The target is the molybdopterin synthase sulfur carrier subunit: MVTVRYFAGARDAAGTETESVDATTAGELHAALVARHPALADVLPRCSLLVGGIRASTDATPIGTDETVDVLPPFAGG

The starting antibody Fv, numbered sequentially along each chain: VH: EVQLVESGGGLVQPGGSLRLSCAASGFTGDFYIDHWVRQAPGKGLEWVAGIFTYEGDTYYADSVKGRFTISADTSKNTAYLQMNSLRAEDTAVYYCARTDLRITTGMQYWGQGTLVTVSS VL: DIQMTQSPSSLSASVGDRVTITCRASQDILKFLAWYQQKPGKAPKLLISWADELQSGVPSRFSGSGSGTDFTLTISSLQPEDFATYYCQQIWDRSLTFGQGTKVEIK

Predicted complex (target, then binder):
């Protein structure tokens, strides 16, 4: 299980601050979050994901068990 | 309880340089964006630069790109704007502002402003 | 950059009036829009984020609406302290563009 934390406008789009999700890569997580929260479909591609505090650079970026992933809104991620 | 305080404004000739400081106090989080926003006399607000201090990412308006540099010293809770190659159109009140990403994407906290005048 | 166009540039109104200010983005920004109030000689104050989310301590007579490209700030019953200049701002991309402002004046 991965702990996901949503920030600012990403939190508003998801409708929750945090949740637990099964995923082993950034790409899997992306798909799972959009499936759970359709409002994220347009927002999430512009967001940054920080896996354990480090920006995920590709969909293949691995996510360990019990990691925290931070979803930053388009402005904050760069 | 929280506060932002700008300093370093003043009169400078065209082509000159100034460094602005924004001292933050009373803040306890770690996911902030620090901004500089300016307002020329009688004009509207113009965003100038921002820094996401957690990663050090910096962003600039096209009008200042290459001339201004935003930076931060997190150990001092202070952001800086180094302004080089100043022009008359840079004359403005400069505000620092802070976004707490845990709360909102908007600029929730503002300083009082510091005046920069670029004049021969 | 995303351009933000406010209408009107200024308006005159009386205490108790309903005031509506509009803001149009040059592209879809979803709900990534904020509204600010500024009084002469003072720093701006954030009123609304996420197009319609009131900031703590902001009176309930203020409300926001819209998504996509068209947004509205409404003051349901104008009070003497509401005479100010209002700015919208897109908070979608890194250019963080403000609208030109709308000055609300006493009639």
């Amino acid at each position: 299980m991965v702990t996901v934390r949503y920030f600012a406008g990403a939190r508003d789009a998801a409708g929750t601050e945090t949740e637990s999700v099964d995923a082993t890569t950034a790409g899997e997580l992306h798909a799972a979050l959009v499936a759970r929260h359709p409002a994220l479909a347009d927002v999430l591609p512009r967001c940054s994901l920080l896996v354990g505090g480090i920006r995920a650079s590709t969909d293949a970026t691995p996510i360990g068990t019990d990691e925290t992933v931070d979803v930053l809104p388009p402005f904050a991620g760069g | 309880e929280v506060q932002l305080v700008e300093s370093g404004g003043g009169l400078v000739q065209p082509g000159g340089s100034l460094r602005l400081s924004c001292a933050a106090s009373g803040f306890t989080g770690d996911f902030y964006i620090d901004h500089w926003v300016r307002q020329a006399p009688g004009k509207g607000l113009e965003w100038v630069a921002g820094i996401f201090t957690y990663e050090g990412d910096t962003y600039y308006a096209d009008s200042v790109k290459g001339r201004f540099t935003i930076s931060a010293d997190t150990s001092k809770n202070t952001a800086y704007l180094q302004m080089n190659s100043l022009r008359a159109e840079d004359t403005a009140v400069y505000y620092c502002a802070r976004t707490d990403l845990r709360i909102t994407t908007g600029m929730q906290y503002w300083g009082q402003g510091t005046l920069v005048t670029v004049s021969s | 950059d995303i351009q933000m166009t406010q209408s009107p540039s200024s308006l005159s109104a009386s205490v108790g009036d309903r005031v509506t200010i509009t803001c149009r983005a040059s592209q879809d920004i979803l709900k990534f829009l904020a509204w600010y109030q500024q009084k002469p000689g003072k720093a701006p104050k954030l009123l609304i984020s996420w197009a319609d989310e009131l900031q703590s301590g902001v009176p309930s007579r203020f409300s926001g609406s819209g998504s996509g490209t068209d947004f509205t700030l409404t003051i349901s019953s104008l009070q003497p302290e509401d005479f100010a200049t209002y700015y919208c701002q897109q908070i979608w991309d890194r250019s963080l563009t403000f609208g030109q402002g709308t000055k609300v004046e006493i009639k």

All structures and outcomes here are computed predictions, not measurements.

## Candidate 1

Heavy-chain Ile33 touches target Phe75 and Ala76, while heavy-chain Thr105 touches Phe75 and hydrogen-bonds to the target's Gly9 backbone. What does Ile33Thr + Thr105Gly do?

Predicted affinity is much lower, so the starting design remains the reference, the best design so far. No reliable binding pose emerges. Both changes may strip contact from target Phe75.

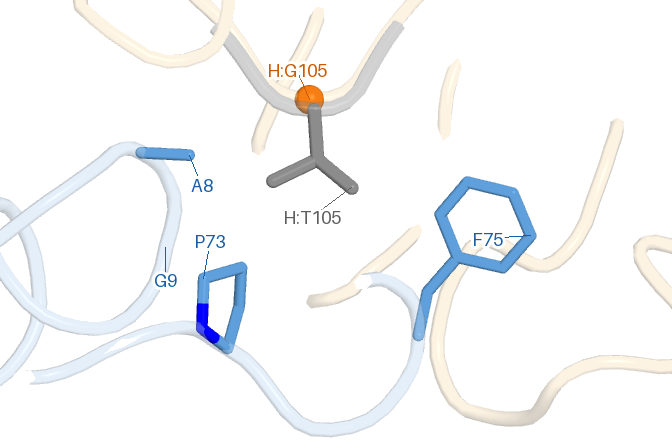
Heavy-chain Thr105Gly is overlaid on the earlier pose (old side chain gray, new orange), with target Ala8, Gly9, Pro73 and Phe75 in blue. Dashes in these pictures mark polar contacts in a single prediction; a bond that most other predictions lack is treated as absent in the text.

## Candidate 2

Heavy-chain Tyr54 rests on target Leu50 and Gly53, and light-chain Phe32 on target Gly9, Val43 and Pro74. How does heavy-chain Tyr54Glu + light-chain Phe32Tyr fare?

It is computed to be strongly unfavorable, and the antibody's placement is uncertain. A charge or hydroxyl may suit these largely nonpolar patches poorly.

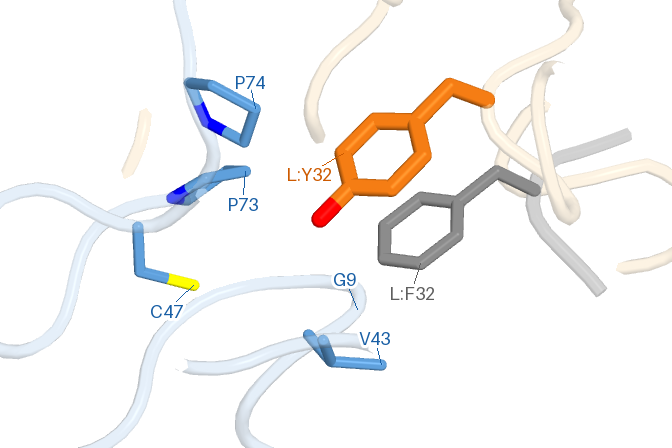
Light-chain Phe32Tyr is shown with target Gly9, Val43 and Pro74.

## Candidate 3

Heavy-chain Gly56 has no consistent target contact, and light-chain Leu30 touches target Asp42 and Val43. What follows from heavy-chain Gly56Asp + light-chain Leu30Ile?

Predicted affinity is higher, and this becomes the reference. The aspartate finds no stable partner and the isoleucine keeps only target Asp42, so the contacts do not explain the gain.

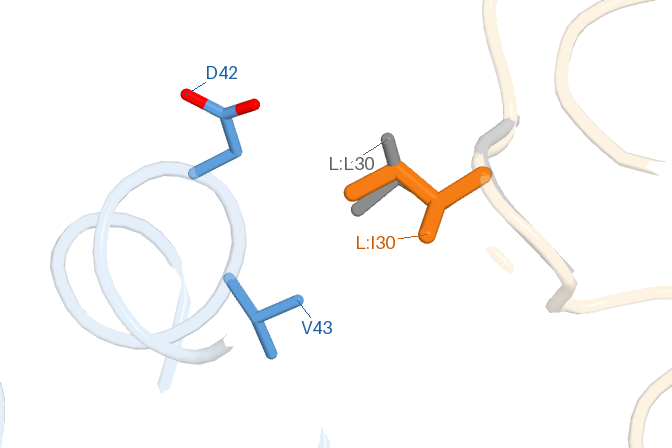
Light-chain Leu30Ile appears beside target Asp42 and Val43.

## Candidate 4

Heavy-chain Phe52 touches target Leu72, and light-chain Ile30 touches target Asp42. Light-chain Arg94 contacts target Phe75 and Gly78, hydrogen-bonding to the former's backbone. What about heavy-chain Phe52Pro + light-chain Ile30Phe + light-chain Arg94Ser?

The combination is computed to be unfavorable. The proline only grazes target Phe75, the new phenylalanine keeps Asp42, and the serine meets target Ala76. Heavy-chain Tyr54 picks up Leu72, but such rearrangements may not replace the lost ring and hydrogen bond.

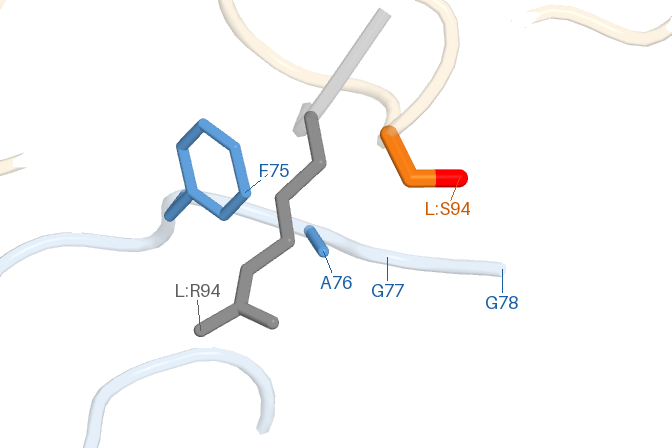
Light-chain Arg94Ser is shown with target Phe75 through Gly78.

## Candidate 5

Heavy-chain Leu101 contacts target Phe7, Pro73 and Ala76 and shares a backbone hydrogen bond with target Ala8. Heavy-chain Thr105 now touches target Ala8 and Phe75. How does Leu101Ile + Thr105Val compare?

Predicted affinity is lower. Valine keeps threonine's contacts, while isoleucine retains Phe7 and the backbone bond but loses Pro73 and Ala76. Branching nearer the backbone may fit less well, though neither change is tested alone.

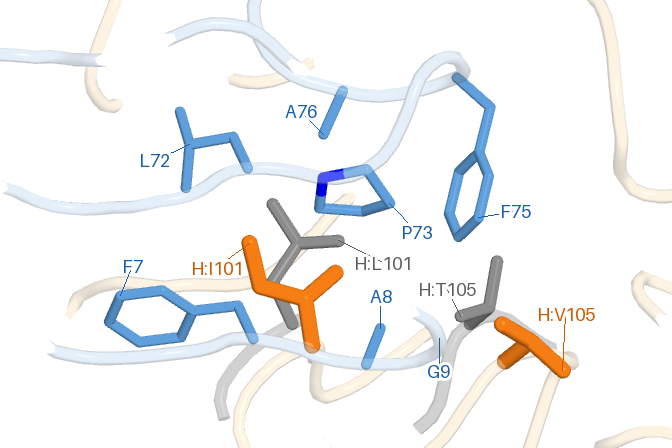
Heavy-chain Leu101Ile + Thr105Val appears with target Phe7, Ala8, Pro73, Phe75 and Ala76.

## Candidate 6

Heavy-chain Phe31 covers target Phe7, Leu50, Asp70 and Leu72, sharing Phe7 with heavy-chain Leu101. Light-chain Trp50 lies against target Gly9, Asp12 and Ala13. What comes of heavy-chain Phe31Gln + heavy-chain Leu101Ile + light-chain Trp50Phe?

Predicted affinity is far lower, with no dependable pose. Losing a ring over the target's strands and shrinking another against its helix plausibly weakens packing.

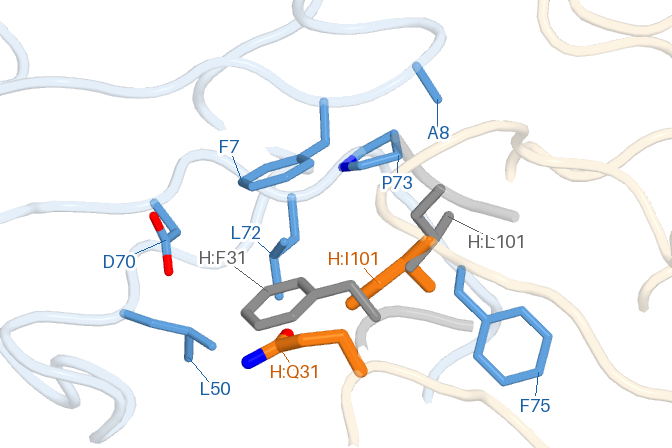
Heavy-chain Leu101Ile + Phe31Gln is shown with target Phe7, Leu50, Asp70, Leu72 and Pro73.

## Candidate 7

Heavy-chain Tyr54 touches target Leu50, and the backbone of heavy-chain Ile103 hydrogen-bonds to target Arg11. What is the effect of Tyr54Ser + Ile103Tyr?

The pair is computed to be highly unfavorable, leaving the contacts uncertain. Serine may be too short to reach Leu50, or the new tyrosine may disturb the loop facing Arg11.

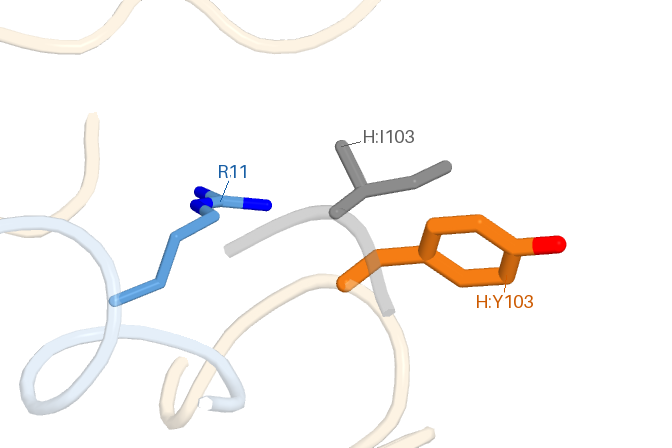
Heavy-chain Ile103Tyr appears beside target Arg11.

## Candidate 8

Heavy-chain Phe31 covers the strands around target Phe7. Light-chain Phe32 and Trp92 share target Pro74, with Trp92 also touching target Arg46. How does heavy-chain Phe31Trp + light-chain Phe32Leu + light-chain Trp92Tyr fare?

Predicted affinity is much lower, and the complex cannot be modelled reliably. These sites may need particular ring shapes as well as hydrophobicity.

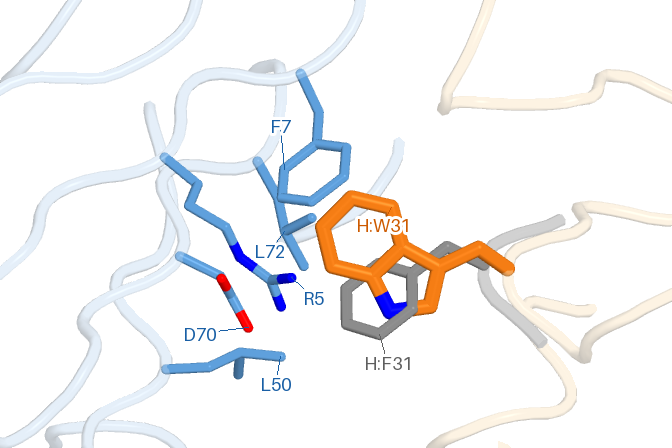
Heavy-chain Phe31Trp is overlaid on the earlier pose with target Arg5, Phe7, Leu50, Asp70 and Leu72.

## Candidate 9

Heavy-chain Glu55 forms a salt bridge with target Arg55, and light-chain Phe32 touches target Gly9, Val43 and Pro74. What does heavy-chain Glu55Tyr + light-chain Phe32Trp do?

It is computed to be unfavorable. The tyrosine reaches target Leu50, Gly53 and Leu72 and hydrogen-bonds to target Asp70, while the tryptophan trades Val43 for target Pro73. The salt bridge disappears and heavy-chain Phe31 loses Leu50 and Asp70, suggesting that the new contacts displace more useful ones.

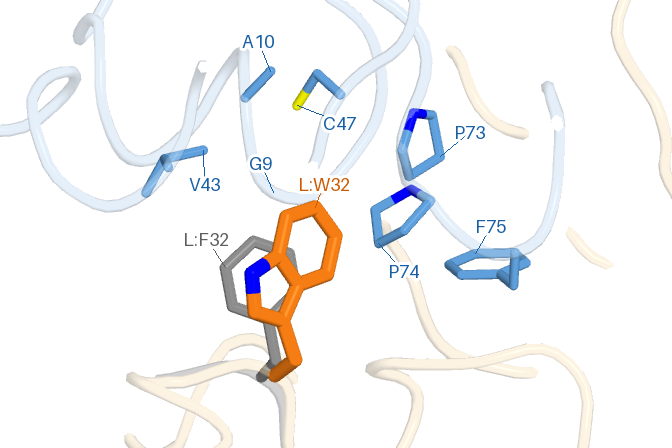
Light-chain Phe32Trp is shown with target Gly9, Val43, Pro73 and Pro74.

## Candidate 10

Heavy-chain Arg102 touches target Phe7, and its backbone hydrogen-bonds to target Arg11. Light-chain Arg94 contacts target Phe75 and Gly78, while light-chain Ser95 has no regular partner. What follows from heavy-chain Arg102Gln + light-chain Arg94Glu + light-chain Ser95Pro?

The set is computed to be favorable and becomes the reference. Glutamine preserves the old contacts, and glutamate keeps only packing against Phe75. Heavy-chain Tyr54 and Tyr59 gain packing with target Gly53 and Phe75 respectively, and the light-chain Trp92 backbone hydrogen-bonds to target Arg46. Less positive charge may suit this arginine-bearing surface, or proline may steady its loop.

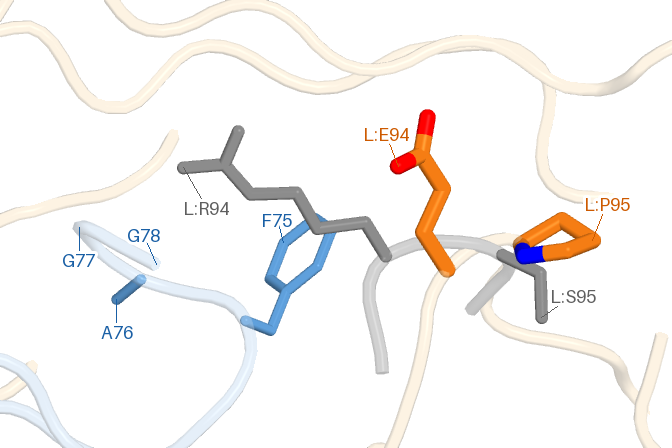
Light-chain Arg94Glu + Ser95Pro appears with target Phe75 through Gly78.

## Candidate 11

Heavy-chain Phe52 rests on target Leu72, while heavy-chain Tyr59 touches target Phe75 and hydrogen-bonds to its backbone. How does Phe52Gln + Tyr59Phe compare?

Predicted affinity is far lower. Glutamine makes no lasting contact, phenylalanine touches Phe75 without the hydrogen bond, and heavy-chain Tyr54 trades target Gly53 for Leu72. Either the missing ring or the missing hydroxyl could be responsible.

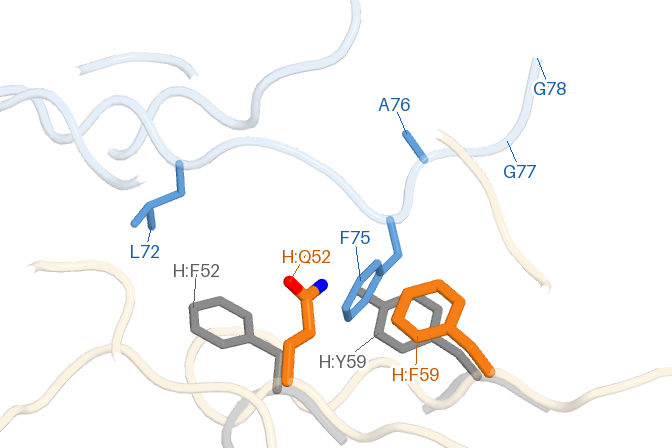
Heavy-chain Tyr59Phe + Phe52Gln is shown with target Leu72, Phe75 and Ala76.

## Candidate 12

Heavy-chain Phe52 and Tyr59 still meet target Leu72 and Phe75, and heavy-chain Thr104 grazes target Ala8 and Arg11. What about Phe52Gln + Tyr59Thr + Thr104Leu?

This too is computed to be strongly unfavorable. Glutamine again loses Leu72, the new threonine touches Phe75 without bonding, and leucine only brushes target Ala8, Arg11 and Asp12. The losses shared with the previous candidate are the likely cause.

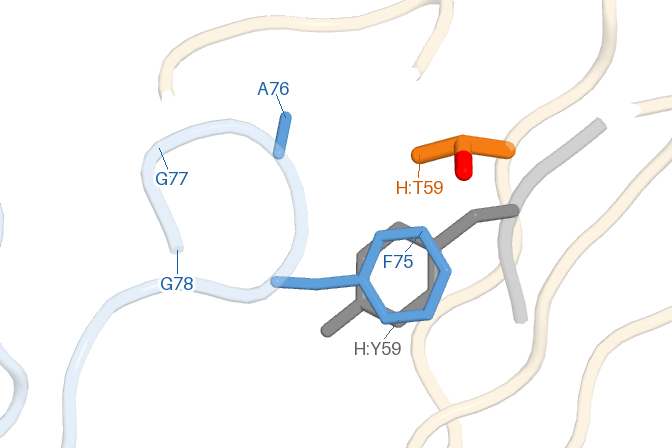
Heavy-chain Tyr59Thr appears with target Phe75 through Gly78.

## Candidate 13

Heavy-chain Tyr54 contacts target Leu50 and hydrogen-bonds to the target's Gly53 backbone. Heavy-chain Leu101 meets target Phe7, Pro73 and Ala76, and heavy-chain Thr105 now just skims target Ala8 and Gly9. What comes of Tyr54Arg + Leu101Phe + Thr105Asp?

Predicted affinity is much lower, without a trustworthy pose. Arginine may be repelled by target Arg55, or phenylalanine may crowd leucine's site, but the effects cannot be separated.

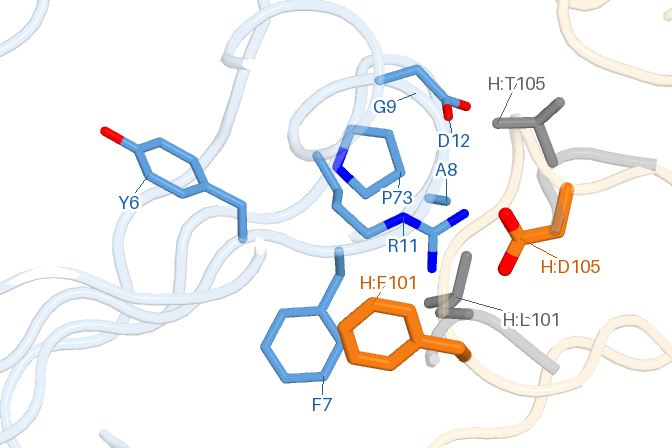
Heavy-chain Leu101Phe + Thr105Asp is overlaid on the earlier pose with target Phe7, Ala8, Gly9, Asp12 and Pro73.

## Candidate 14

Light-chain Ile30 touches target Asp42, and light-chain Phe32 sits against target Gly9, Val43 and Pro74. What does Ile30Leu + Phe32Lys do?

The pair is computed to be very unfavorable, and the binding geometry is unresolved. Since the starting design accommodates this leucine, the likelier cause is lysine's charge on a nonpolar patch.

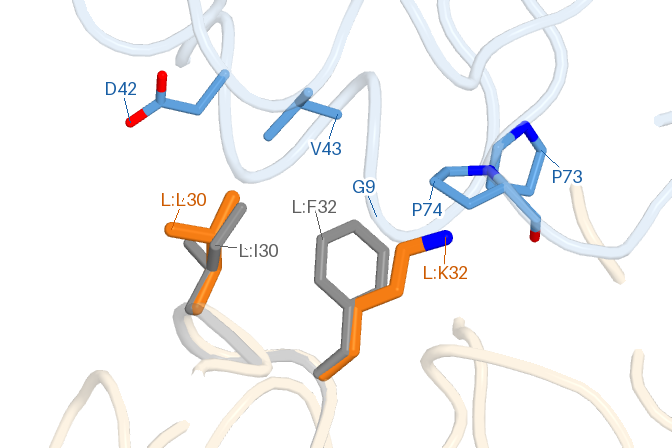
Light-chain Phe32Lys + Ile30Leu is overlaid on the earlier pose with target Gly9, Asp42, Val43 and Pro74.

## Candidate 15

Heavy-chain Thr105 lightly touches target Ala8 and Gly9, and heavy-chain Gln108 has no persistent contact. How does Thr105Asp + Gln108Asp fare?

Predicted affinity is higher, making this the reference. Heavy-chain Asp105 packs against Ala8 and hydrogen-bonds to the Gly9 backbone, while heavy-chain Asp108 gains no contact. The bond may outweigh repulsion from nearby target Asp12, although neither change is isolated. Thr105Asp is therefore unlikely to explain candidate 13 by itself.

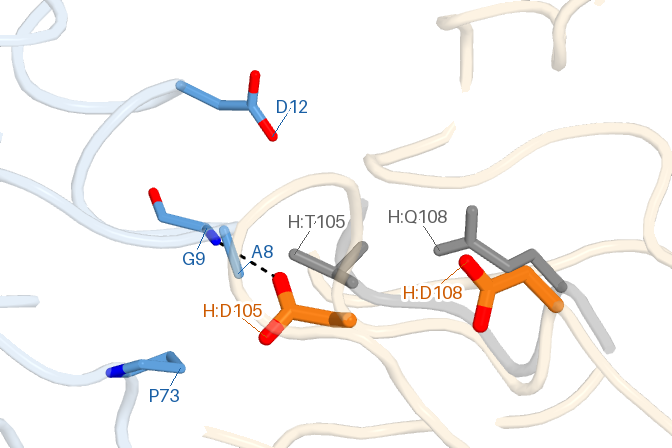
Heavy-chain Thr105Asp + Gln108Asp is shown with target Ala8, Gly9, Asp12 and Pro73.

## What the predictions favor

Candidate 15 is the best design, with far higher predicted affinity than the start. It carries heavy-chain Gly56Asp + Arg102Gln + Thr105Asp + Gln108Asp and light-chain Leu30Ile + Arg94Glu + Ser95Pro.

Its sequence: VH: EVQLVESGGGLVQPGGSLRLSCAASGFTGDFYIDHWVRQAPGKGLEWVAGIFTYEDDTYYADSVKGRFTISADTSKNTAYLQMNSLRAEDTAVYYCARTDLQITDGMDYWGQGTLVTVSS VL: DIQMTQSPSSLSASVGDRVTITCRASQDIIKFLAWYQQKPGKAPKLLISWADELQSGVPSRFSGSGSGTDFTLTISSLQPEDFATYYCQQIWDEPLTFGQGTKVEIK

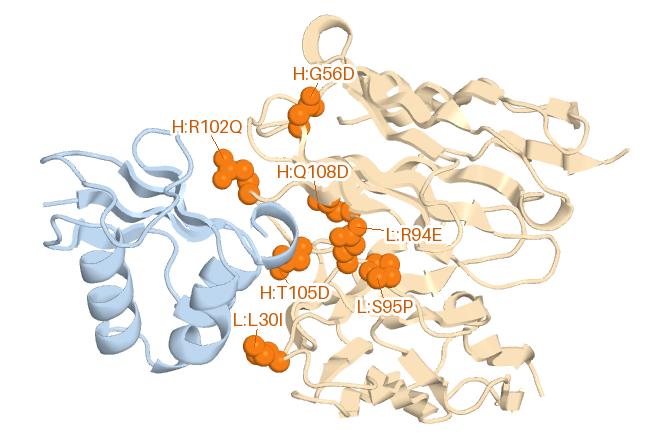
The whole complex shows the target in pale blue, the binder in pale orange and the changed side chains as orange spheres.

The predictions favor keeping the original aromatic rings. Heavy-chain Phe31, Phe52 and Tyr54 cover the target's strands at Phe7, Leu50 and Leu72. Light-chain Phe32 and Trp92 meet target Pro74, and light-chain Trp50 lies along the target's Gly9 helix. Heavy-chain Ile33 and Leu101 add aliphatic packing around target Pro73, Phe75 and Ala76.

They also favor side chains that hydrogen-bond to the target's backbone, as heavy-chain Tyr54, Tyr59 and Asp105 do, and acids facing its arginines: heavy-chain Glu55 and Asp57 at target Arg55, and light-chain Asp93 at target Arg46. Every retained candidate makes the binder more negative, though charge is never tested alone.

The predictions argue against resizing the central hydrophobic side chains or making them polar, especially light-chain Phe32 and heavy-chain Phe52, Tyr54 and Leu101. Because every candidate combines changes, each preference for a single position remains an inference.